The target is a SAM domain-containing protein from Euteleostomi, the bony vertebrates; SAM domains are small helical bundles that often mediate contacts between proteins. The binder is a nanobody, a single antibody domain that reaches its target mainly through three loops, CDR1, CDR2 and CDR3.

Target sequence: MQVSSCPAGSDRRDASRQSGRDPSSWTVEDVMQFVREADPQLGPHADLFRKHEIDGKALLLLRSDMMMKYMGLKLGPALKLSYHIDRLKQGKF
Starting binder sequence: QVQLVESGGGLVQAGDSLRLSCAASGRLLLILAMGWFRQAPGKERERVASIKLFDGSTDYADSVKGRFTISRDNAKRTLYLQMNTLKPEDTAVYYCAAARLFEWKYWGQGTQVTVSS

Predicted starting complex, target first:
Amino acid sequence: MQVSSCPAGSDRRDASRQSGRDPSSWTVEDVMQFVREADPQLGPHADLFRKHEIDGKALLLLRSDMMMKYMGLKLGPALKLSYHIDRLKQGKF
Amino acid sequence: QVQLVESGGGLVQAGDSLRLSCAASGRLLLILAMGWFRQAPGKERERVASIKLFDGSTDYADSVKGRFTISRDNAKRTLYLQMNTLKPEDTAVYYCAAARLFEWKYWGQGTQVTVSS
Repeated sequence: MQVSSCPAGSDRRDASRQSGRDPSSWTVEDVMQFVREADPQLGPHADLFRKHEIDGKALLLLRSDMMMKYMGLKLGPALKLSYHIDRLKQGKF
Repeated sequence: QVQLVESGGGLVQAGDSLRLSCAASGRLLLILAMGWFRQAPGKERERVASIKLFDGSTDYADSVKGRFTISRDNAKRTLYLQMNTLKPEDTAVYYCAAARLFEWKYWGQGTQVTVSS
């Protein structure tokens, strides 16, 4: 039996109204805001995340090679974005 | 615009347990972690425990490992700190905090925990 998530159905109703708590639940717009706020110099690239429909789950799978190959980012921005995504995954505080 | 309100503090005896609650409200966009900090008189504020929203992983100060447990409600609006085997050294004001991106930006007003011998 495949159990995808025990409490997902019953608990999601209230969490969605507050939005943005788990990065995996971020909308494309939330991801764009993350890109703008993580580093002001990356703000011009936020529209690529809308173009490629990168929501939170996709963001967490994204690597610098993918950003360069499929999203057309140059090496510098791709590395900076990868750094912030890695910090997001590691949660260094 | 995140508001954090702690509750559950009080006076207890050494060896007792206590559970702190933190109600979070407002816009939680880009909040990546939540945690509990404490400050005893004349000391610097220190992190007690934290939980990452991405994977639920936790981190604890060495002084509380094995005695304190951080957790949150499935609706993710309430953060808890279960404090077992309390010691007089745990006496402090306990603060709930939330990290916007990588900065602990939002803080509650604190709840006093006093552990008598």

The site lies on helices and the loops beside them. It offers aromatic surface (Trp26, Phe34, Phe93), acidic residues (Asp22, Asp30, Glu37) and basic or polar ones (Arg21, His84, Arg87). Residues are counted sequentially along each chain, not by an antibody scheme. No measured affinity stands behind anything below: structures and outcomes alike are computed. The starting binder is the first parent, and its modelled placement on the target is too uncertain to read contacts from. Each variant is compared with the current parent, the best design so far.

Does L30T, in CDR1, strengthen or weaken the complex with the target?
Prediction: Weakens it. The parent stays as it is. Neither Leu30 nor Thr30 has a reliably modelled position, so no contact explains the result. One plausible inference is that a smaller, more polar side chain gives up greasy surface that this loop could use.

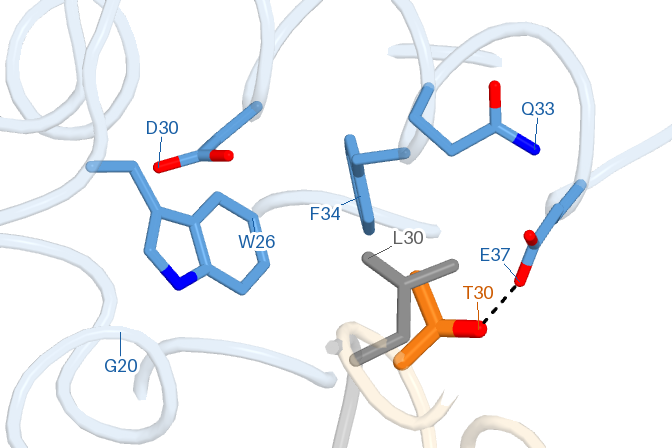
Close-up of L30T, with the old side chain in gray, the new one in orange and target residues, including Trp26, Asp30 and Phe34, in blue. Each close-up shows one of several predicted models, with close polar atoms joined by dashes; only those that persist from model to model count as bonds in the text.

Is binding better after R100N, in CDR3, or not?
Prediction: Not. It's worse, and the parent keeps Arg100. The change swaps a long, positively charged side chain for a short, neutral one. Contacts are again too uncertain to read, but losing a positive charge near an acidic target surface could plausibly cost binding.

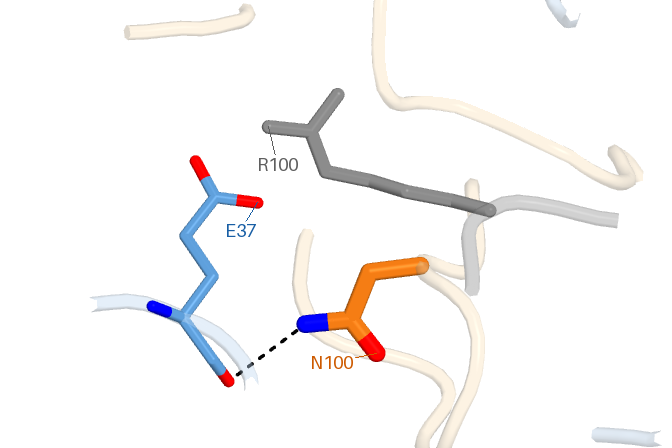
Close-up of R100N, with the target's Glu37 drawn.

Tell me whether L53W in CDR2, together with A99Y and F102N in CDR3, affects how the binder binds the target.
Prediction: It doesn't appear to. The parent is unchanged. Two changes add aromatic bulk and one removes it, but none of the three positions has a dependable contact before or after. The model gives no reason for the tie, and opposing effects could be hidden inside it.

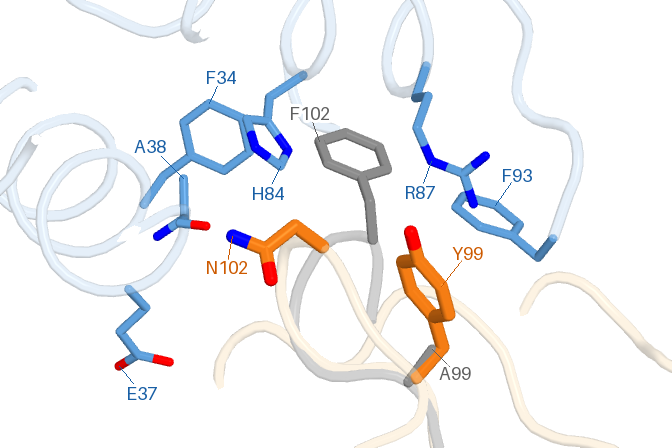
Close-up of F102N and A99Y, the old binder laid onto the new pose, with target residues including Phe34, Glu37, His84 and Arg87.

Does I31K, in CDR1, strengthen or weaken the complex with the target?
Prediction: Weakens it. The parent keeps Ile31. A greasy side chain becomes a long, charged one, yet neither version has a reliable contact with the target. The contacts leave this loss unexplained.

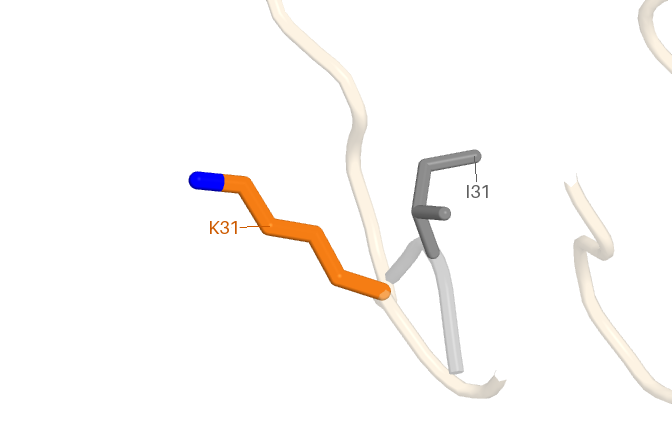
Close-up of I31K, the old binder laid onto the new pose, with no target residue near enough to be drawn.

Is binding better after L30Q, or not?
Prediction: Not. It's worse, and Leu30 stays in the parent. Gln30 is longer than the Thr30 tried earlier but is also polar, and it too lacks a settled position. Since both fare worse than leucine, polarity looks like the more likely problem than length.

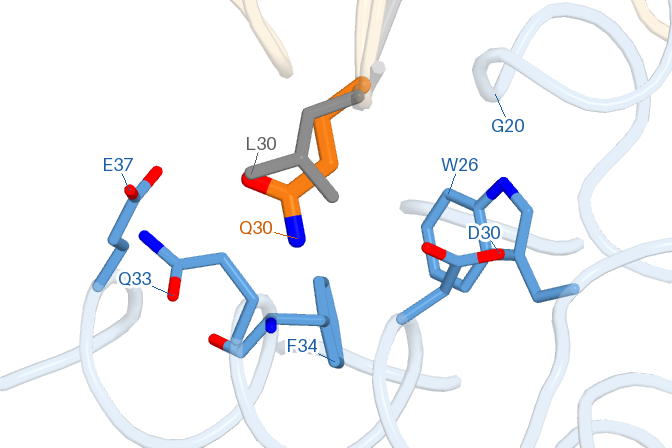
Close-up of L30Q, with target residues including Trp26, Asp30, Gln33 and Phe34.

Tell me whether L30F affects how the binder binds the target.
Prediction: It seems to: binding improves. Phe30 joins the parent. The complex now has a readable arrangement, in which Phe30 rests against the target's Trp26, Asp30, Gln33, Phe34 and Glu37. A likely reason is that a broad, flat aromatic ring suits a surface bearing Trp26 and Phe34.

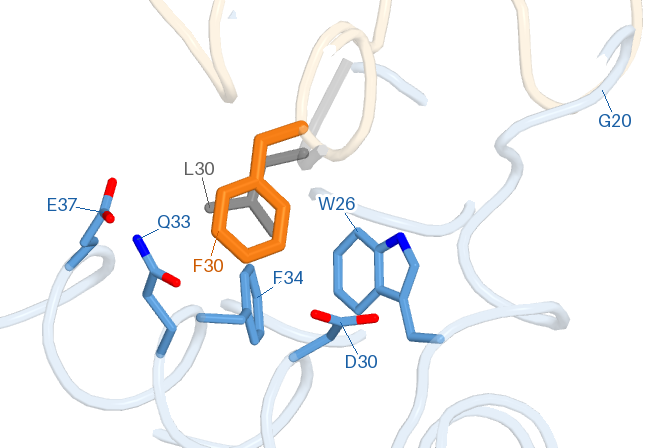
Close-up of L30F, with target residues including Trp26, Gln33, Phe34 and Glu37.

Does L101H, in CDR3, strengthen or weaken the complex with the target?
Prediction: Weakens it, by a large margin. The parent keeps Leu101. In the parent, Leu101 lies against the target's Phe34; with His101, no reliable placement remains. Histidine is more polar than leucine, so it is probably a poorer partner for the phenylalanine.

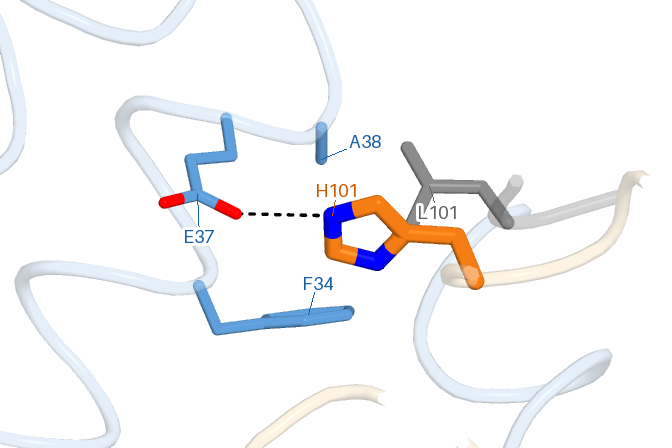
Close-up of L101H, with the target's Phe34, Glu37 and Ala38.

Is binding better after R27K in CDR1 and F54R in CDR2, or not?
Prediction: Better, yes. Both changes enter the parent. At position 27, a salt bridge to the target's Asp30 disappears, leaving Lys27 only lightly near Arg17. At position 54, Phe54 had been covering Pro23, Leu60 and Lys89; Arg54 instead touches Pro23 and Asp22 and forms a salt bridge with Asp22. The framework residue Arg77 also gains contact with Gln18. The new charge pairing at Asp22 may outweigh the one lost at Asp30, but the changes come together and neither can be credited alone.

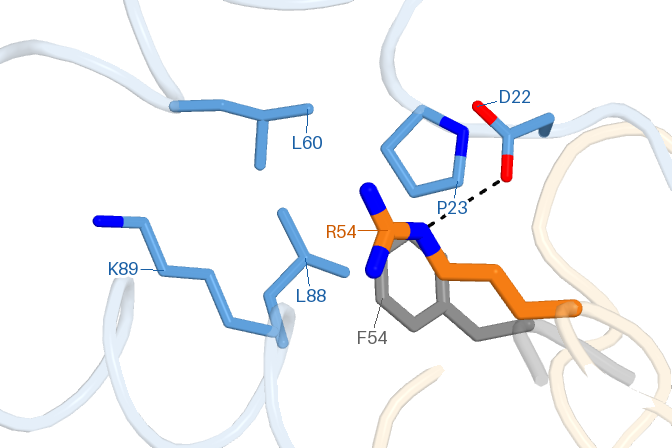
Close-up of F54R, with target residues including Asp22, Pro23, Leu60 and Lys89.

Tell me whether L29G and L32S in CDR1, with L53M in CDR2, affect how the binder binds the target.
Prediction: It seems to: binding weakens, and heavily. The parent keeps all three leucines. There, Leu29 contacts the target's Arg21 and Asp30, Leu32 contacts Leu88, and Leu53 has no steady partner. The variant has no reliable placement. Loss of greasy bulk in CDR1 is a reasonable suspect, though the three changes are not separated.

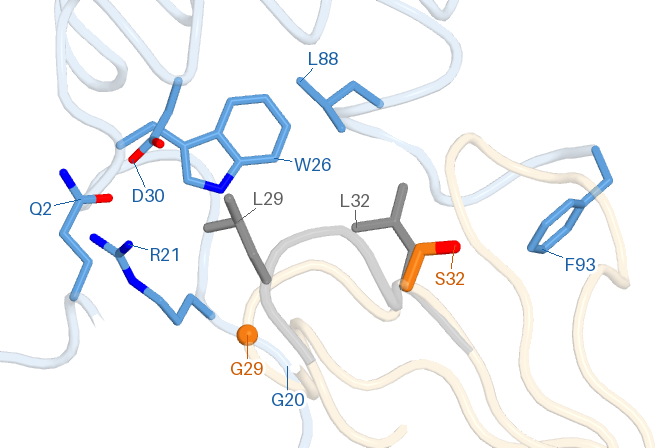
Close-up of L29G and L32S, the variant laid onto the earlier design's pose, with target residues including Arg21, Asp30 and Leu88.

Does E103K, in CDR3, strengthen or weaken the complex with the target?
Prediction: Strengthens it. Lys103 joins the parent. The side chain's charge flips from negative to positive, yet both versions make only a slight contact with the target's Phe93, and Arg77 loses its contact with Gln18. The contacts therefore don't account for the gain.

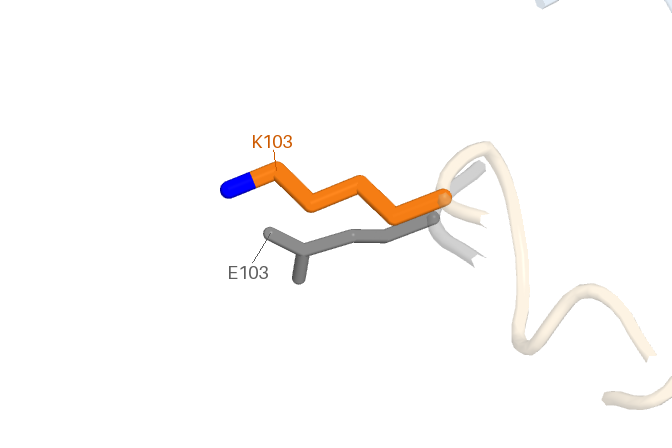
Close-up of E103K, with no target residue near enough to be drawn.

Is binding better after K27R, L53M and R54F, or not?
Prediction: Not. It's far worse, so the parent keeps Lys27, Leu53 and Arg54. Arg54's salt bridge with the target's Asp22 is lost; Phe54 spreads over Asp22, Pro23, Leu60 and Lys89 instead. Position 53 keeps its faint touch on Arg21, position 27 moves from near Arg17 to near Gln18, and Leu32 gains Trp26. The lost charge pairing may matter most, but this variant cannot isolate it.

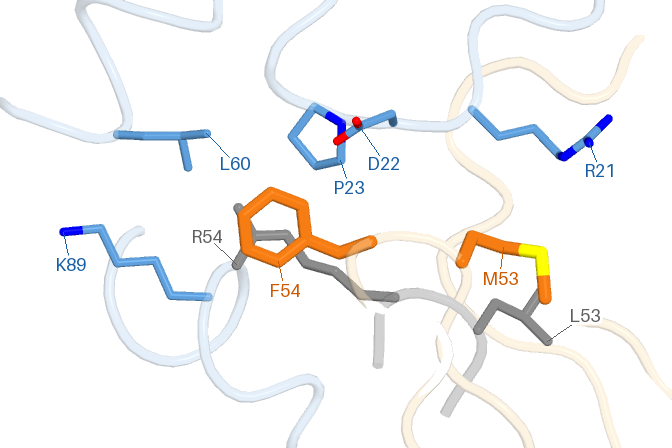
Close-up of R54F and L53M, with target residues including Arg21, Asp22, Pro23 and Lys89.

Tell me whether F30L, K52N and R54M affect how the binder binds the target.
Prediction: It seems to: binding weakens by a wide margin. None of the three is kept. Leu30 holds on to the target's Trp26 and Gln33 but loses Asp30 and Phe34. The side chain at 52 still hydrogen-bonds to target backbone, at Gly91 rather than Gln90. Met54 touches Pro23 and Phe93 but cannot pair with Asp22. Phe102 also loses Phe34. Less aromatic surface and less positive charge together fit the drop, with the shares unknown.

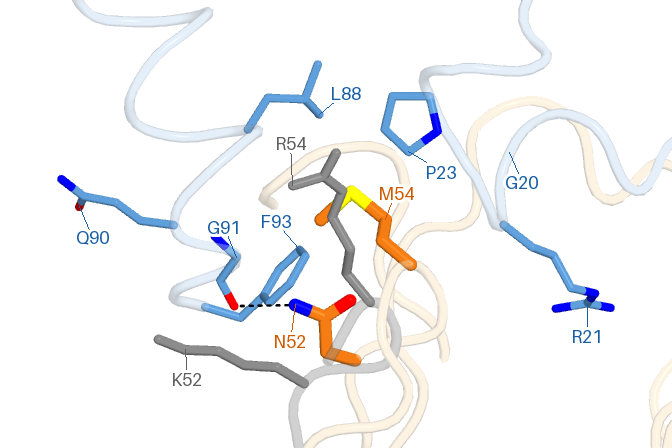
Close-up of R54M and K52N, with target residues including Pro23, Gln90, Gly91 and Phe93.

Does K27R, on its own this time, strengthen or weaken the complex with the target?
Prediction: Does neither. The parent keeps Lys27. Lysine sits near the target's Arg17, where like charges face each other; arginine lightly touches Asp30 instead. Both side chains are positive and neither makes a firm contact, which probably explains why the swap hardly matters.

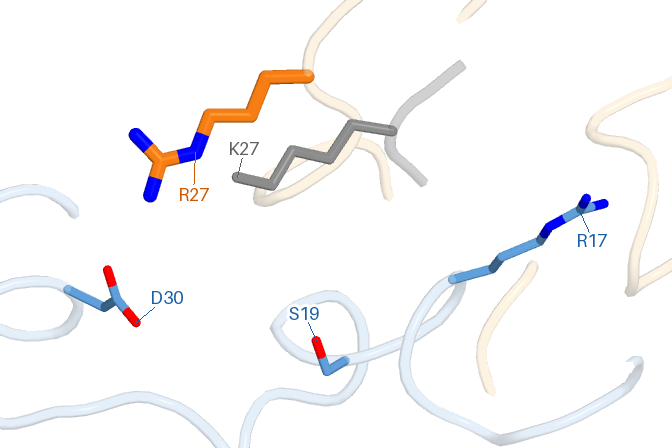
Close-up of K27R, with the target's Arg17, Ser19 and Asp30.

Is binding better after L53R and R54K in CDR2, with R100Y in CDR3, or not?
Prediction: Not. It's far worse, and the parent stands. Arg53 actually gains contacts: its side chain hydrogen-bonds to the backbone of the target's Ser19 and Gly20 and lies against Gly20 and Arg21. Lys54 gives up the salt bridge with Asp22 for a hydrogen bond to the backbone of Lys89. Tyr100 hydrogen-bonds to Glu37 where Arg100 had a salt bridge. Two lost charge pairings plausibly outweigh the gains, though the changes are not tested separately here.

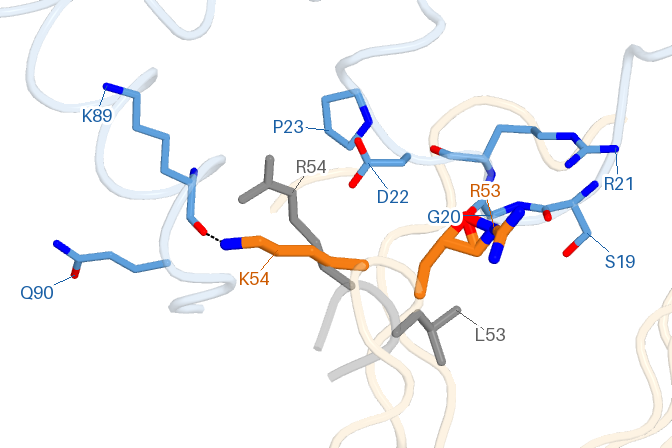
Close-up of R54K and L53R, with target residues including Ser19, Gly20, Asp22 and Lys89.

Tell me whether K27R, L101F and F102E affect how the binder binds the target.
Prediction: It seems to: binding improves. All three changes enter the parent, which returns position 27 to its original arginine. Phe101 keeps the target's Phe34 and Glu37 and adds Trp26 and Gln33. Phe102 had covered Phe34, Arg87 and Leu88; Glu102 instead contacts His84, Arg87 and Phe93, with a side-chain hydrogen bond to His84 and a backbone one to Arg87. The whole binder shifts: Leu32 gains Arg21 and Trp26, Phe30 trades Gln33 and Phe34 for Gly20, Leu29 leaves Asp30, and Arg27 has no steady partner. A larger aromatic at 101 and an acid beside basic Arg87 both make sense, but their effects are not separated.

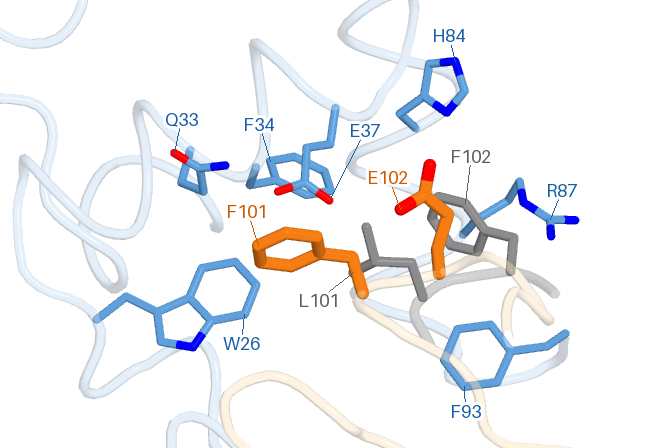
Close-up of F102E and L101F, with target residues including Trp26, Phe34, His84 and Arg87.

Does the set F30L, R54F and K103E strengthen or weaken the complex with the target?
Prediction: Weakens it, by a large margin. The parent keeps Phe30, Arg54 and Lys103. In it, Phe30 contacts the target's Gly20, Trp26 and Asp30 and shares a backbone hydrogen bond with Ser19; Arg54 touches Asp22; Lys103 contacts Ala38, and its side chain hydrogen-bonds to the backbone of Glu37 and Ala38. No dependable placement survives the changes. Removing two positive charges and an aromatic ring may be responsible, in proportions the variant cannot show.

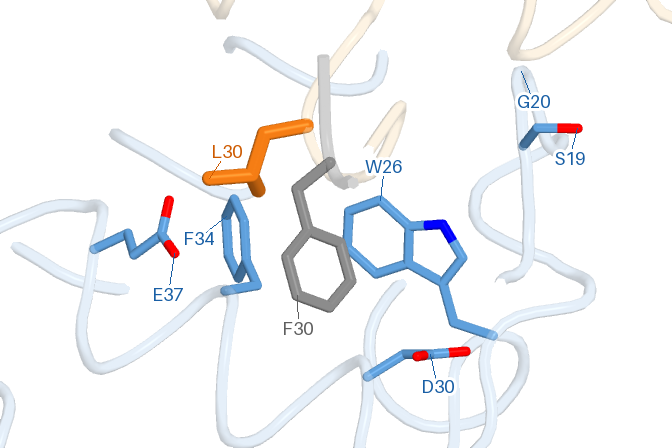
Close-up of F30L, with target residues including Ser19, Gly20, Trp26 and Asp30.

Is binding better after F101L, or not?
Prediction: Not. It's far worse, and Phe101 stays. Here the change stands alone. Phe101 lies against the target's Trp26, Gln33, Phe34 and Glu37, while Leu101 has no reliable placement. Leucine served in earlier parents, but alongside Phe102 rather than Glu102. In the present setting, the larger aromatic side chain is probably needed to cover this patch.

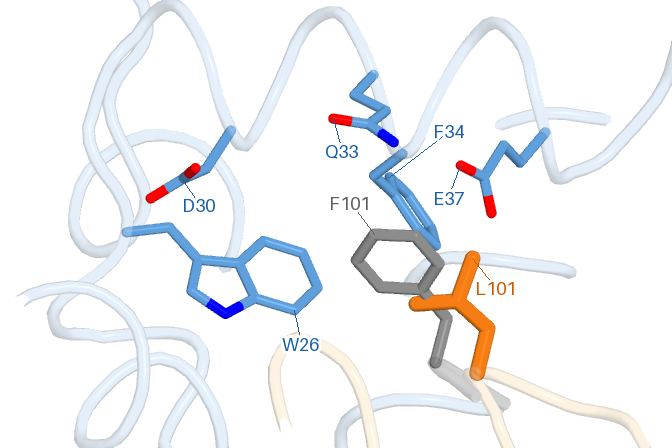
Close-up of F101L, with target residues including Trp26, Gln33, Phe34 and Glu37.

Tell me whether E102F affects how the binder binds the target.
Prediction: It seems to: binding weakens. The parent keeps Glu102. Phe102 covers the target's Phe34, Arg87, Leu88 and Phe93 but loses the hydrogen bonds to His84 and Arg87. Elsewhere, Lys52 gains a hydrogen bond to the backbone of Gly91, while Lys103 loses Ala38 and Leu32 loses Trp26. Greasy contact seems not to repay the lost polar and charged interactions.

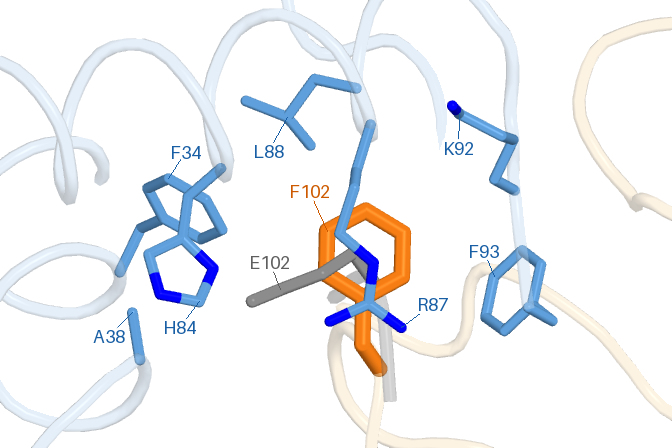
Close-up of E102F, with target residues including Phe34, His84, Arg87 and Phe93.

Does R100S strengthen or weaken the complex with the target?
Prediction: Weakens it, by a large margin. The parent keeps Arg100, which contacts the target's Glu37 and forms a salt bridge with it. Ser100 is short and uncharged, and the variant has no reliable placement. Losing the charge pairing is the likely reason, in line with the earlier loss from R100N.

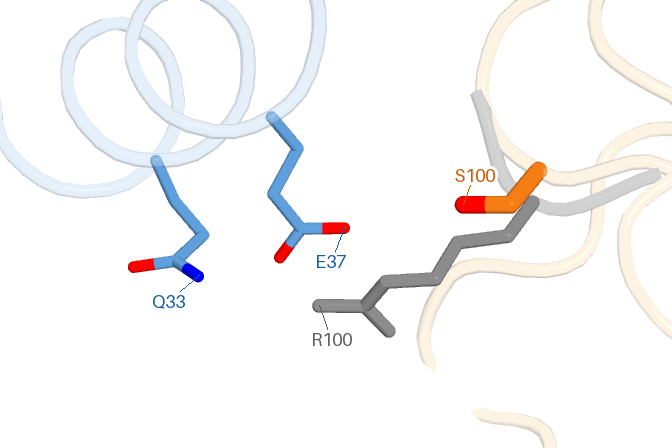
Close-up of R100S, the variant laid onto the earlier design's pose, with the target's Gln33 and Glu37.

The best design overall is therefore the parent that gained K27R, L101F and F102E. It differs from the starting binder by L30F, F54R, L101F, F102E and E103K, and it is predicted to bind far better, with a confidently modelled interface.

Final binder sequence: QVQLVESGGGLVQAGDSLRLSCAASGRLLFILAMGWFRQAPGKERERVASIKLRDGSTDYADSVKGRFTISRDNAKRTLYLQMNTLKPEDTAVYYCAAARFEKWKYWGQGTQVTVSS

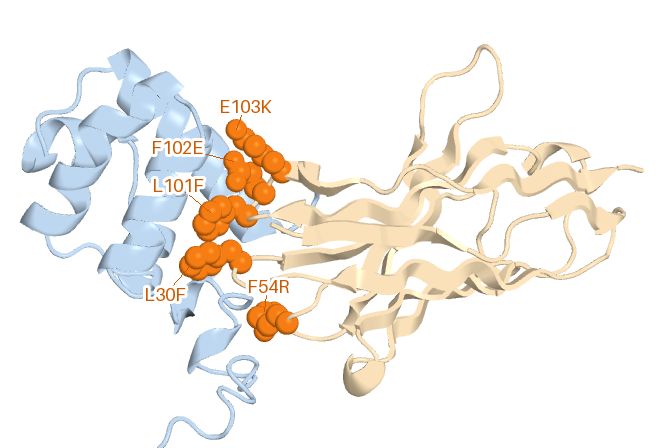
The whole final complex, with the target in pale blue, the binder in pale orange and the side chains that differ from the start as orange spheres.

What do the predictions favor against this target? Above all, aromatic side chains at binder positions 30 and 101, where they meet the target's Trp26 and its neighbors. Polar Thr30 and Gln30 each fare worse alone, as does His101, and Leu101 fails once Glu102 is present.

They also favor charge matched to the target. Arg100 facing Glu37 has the firmest support, since asparagine and serine each lose on their own. Glu102, facing His84 and Arg87, beats phenylalanine in the final setting. Lys103 beats glutamate in a single change, though the contacts at that point do not say why. Arg54 near Asp22 looks valuable, but phenylalanine, methionine and lysine there were tried only alongside other changes.

Some positions remain less certain. Leu29 and Leu32 seem worth keeping as greasy CDR1 contacts, and Lys52 as a partner for the Gln90–Gly91 stretch, but each was changed only in a group. So was Leu53, whose own role stays open. Position 27 accepts lysine or arginine about equally, and Lys31 is best avoided, for reasons the model does not reveal. The broad caution is to avoid short or polar replacements where the target offers aromatic surface, and to avoid giving up positive charge beside its acids.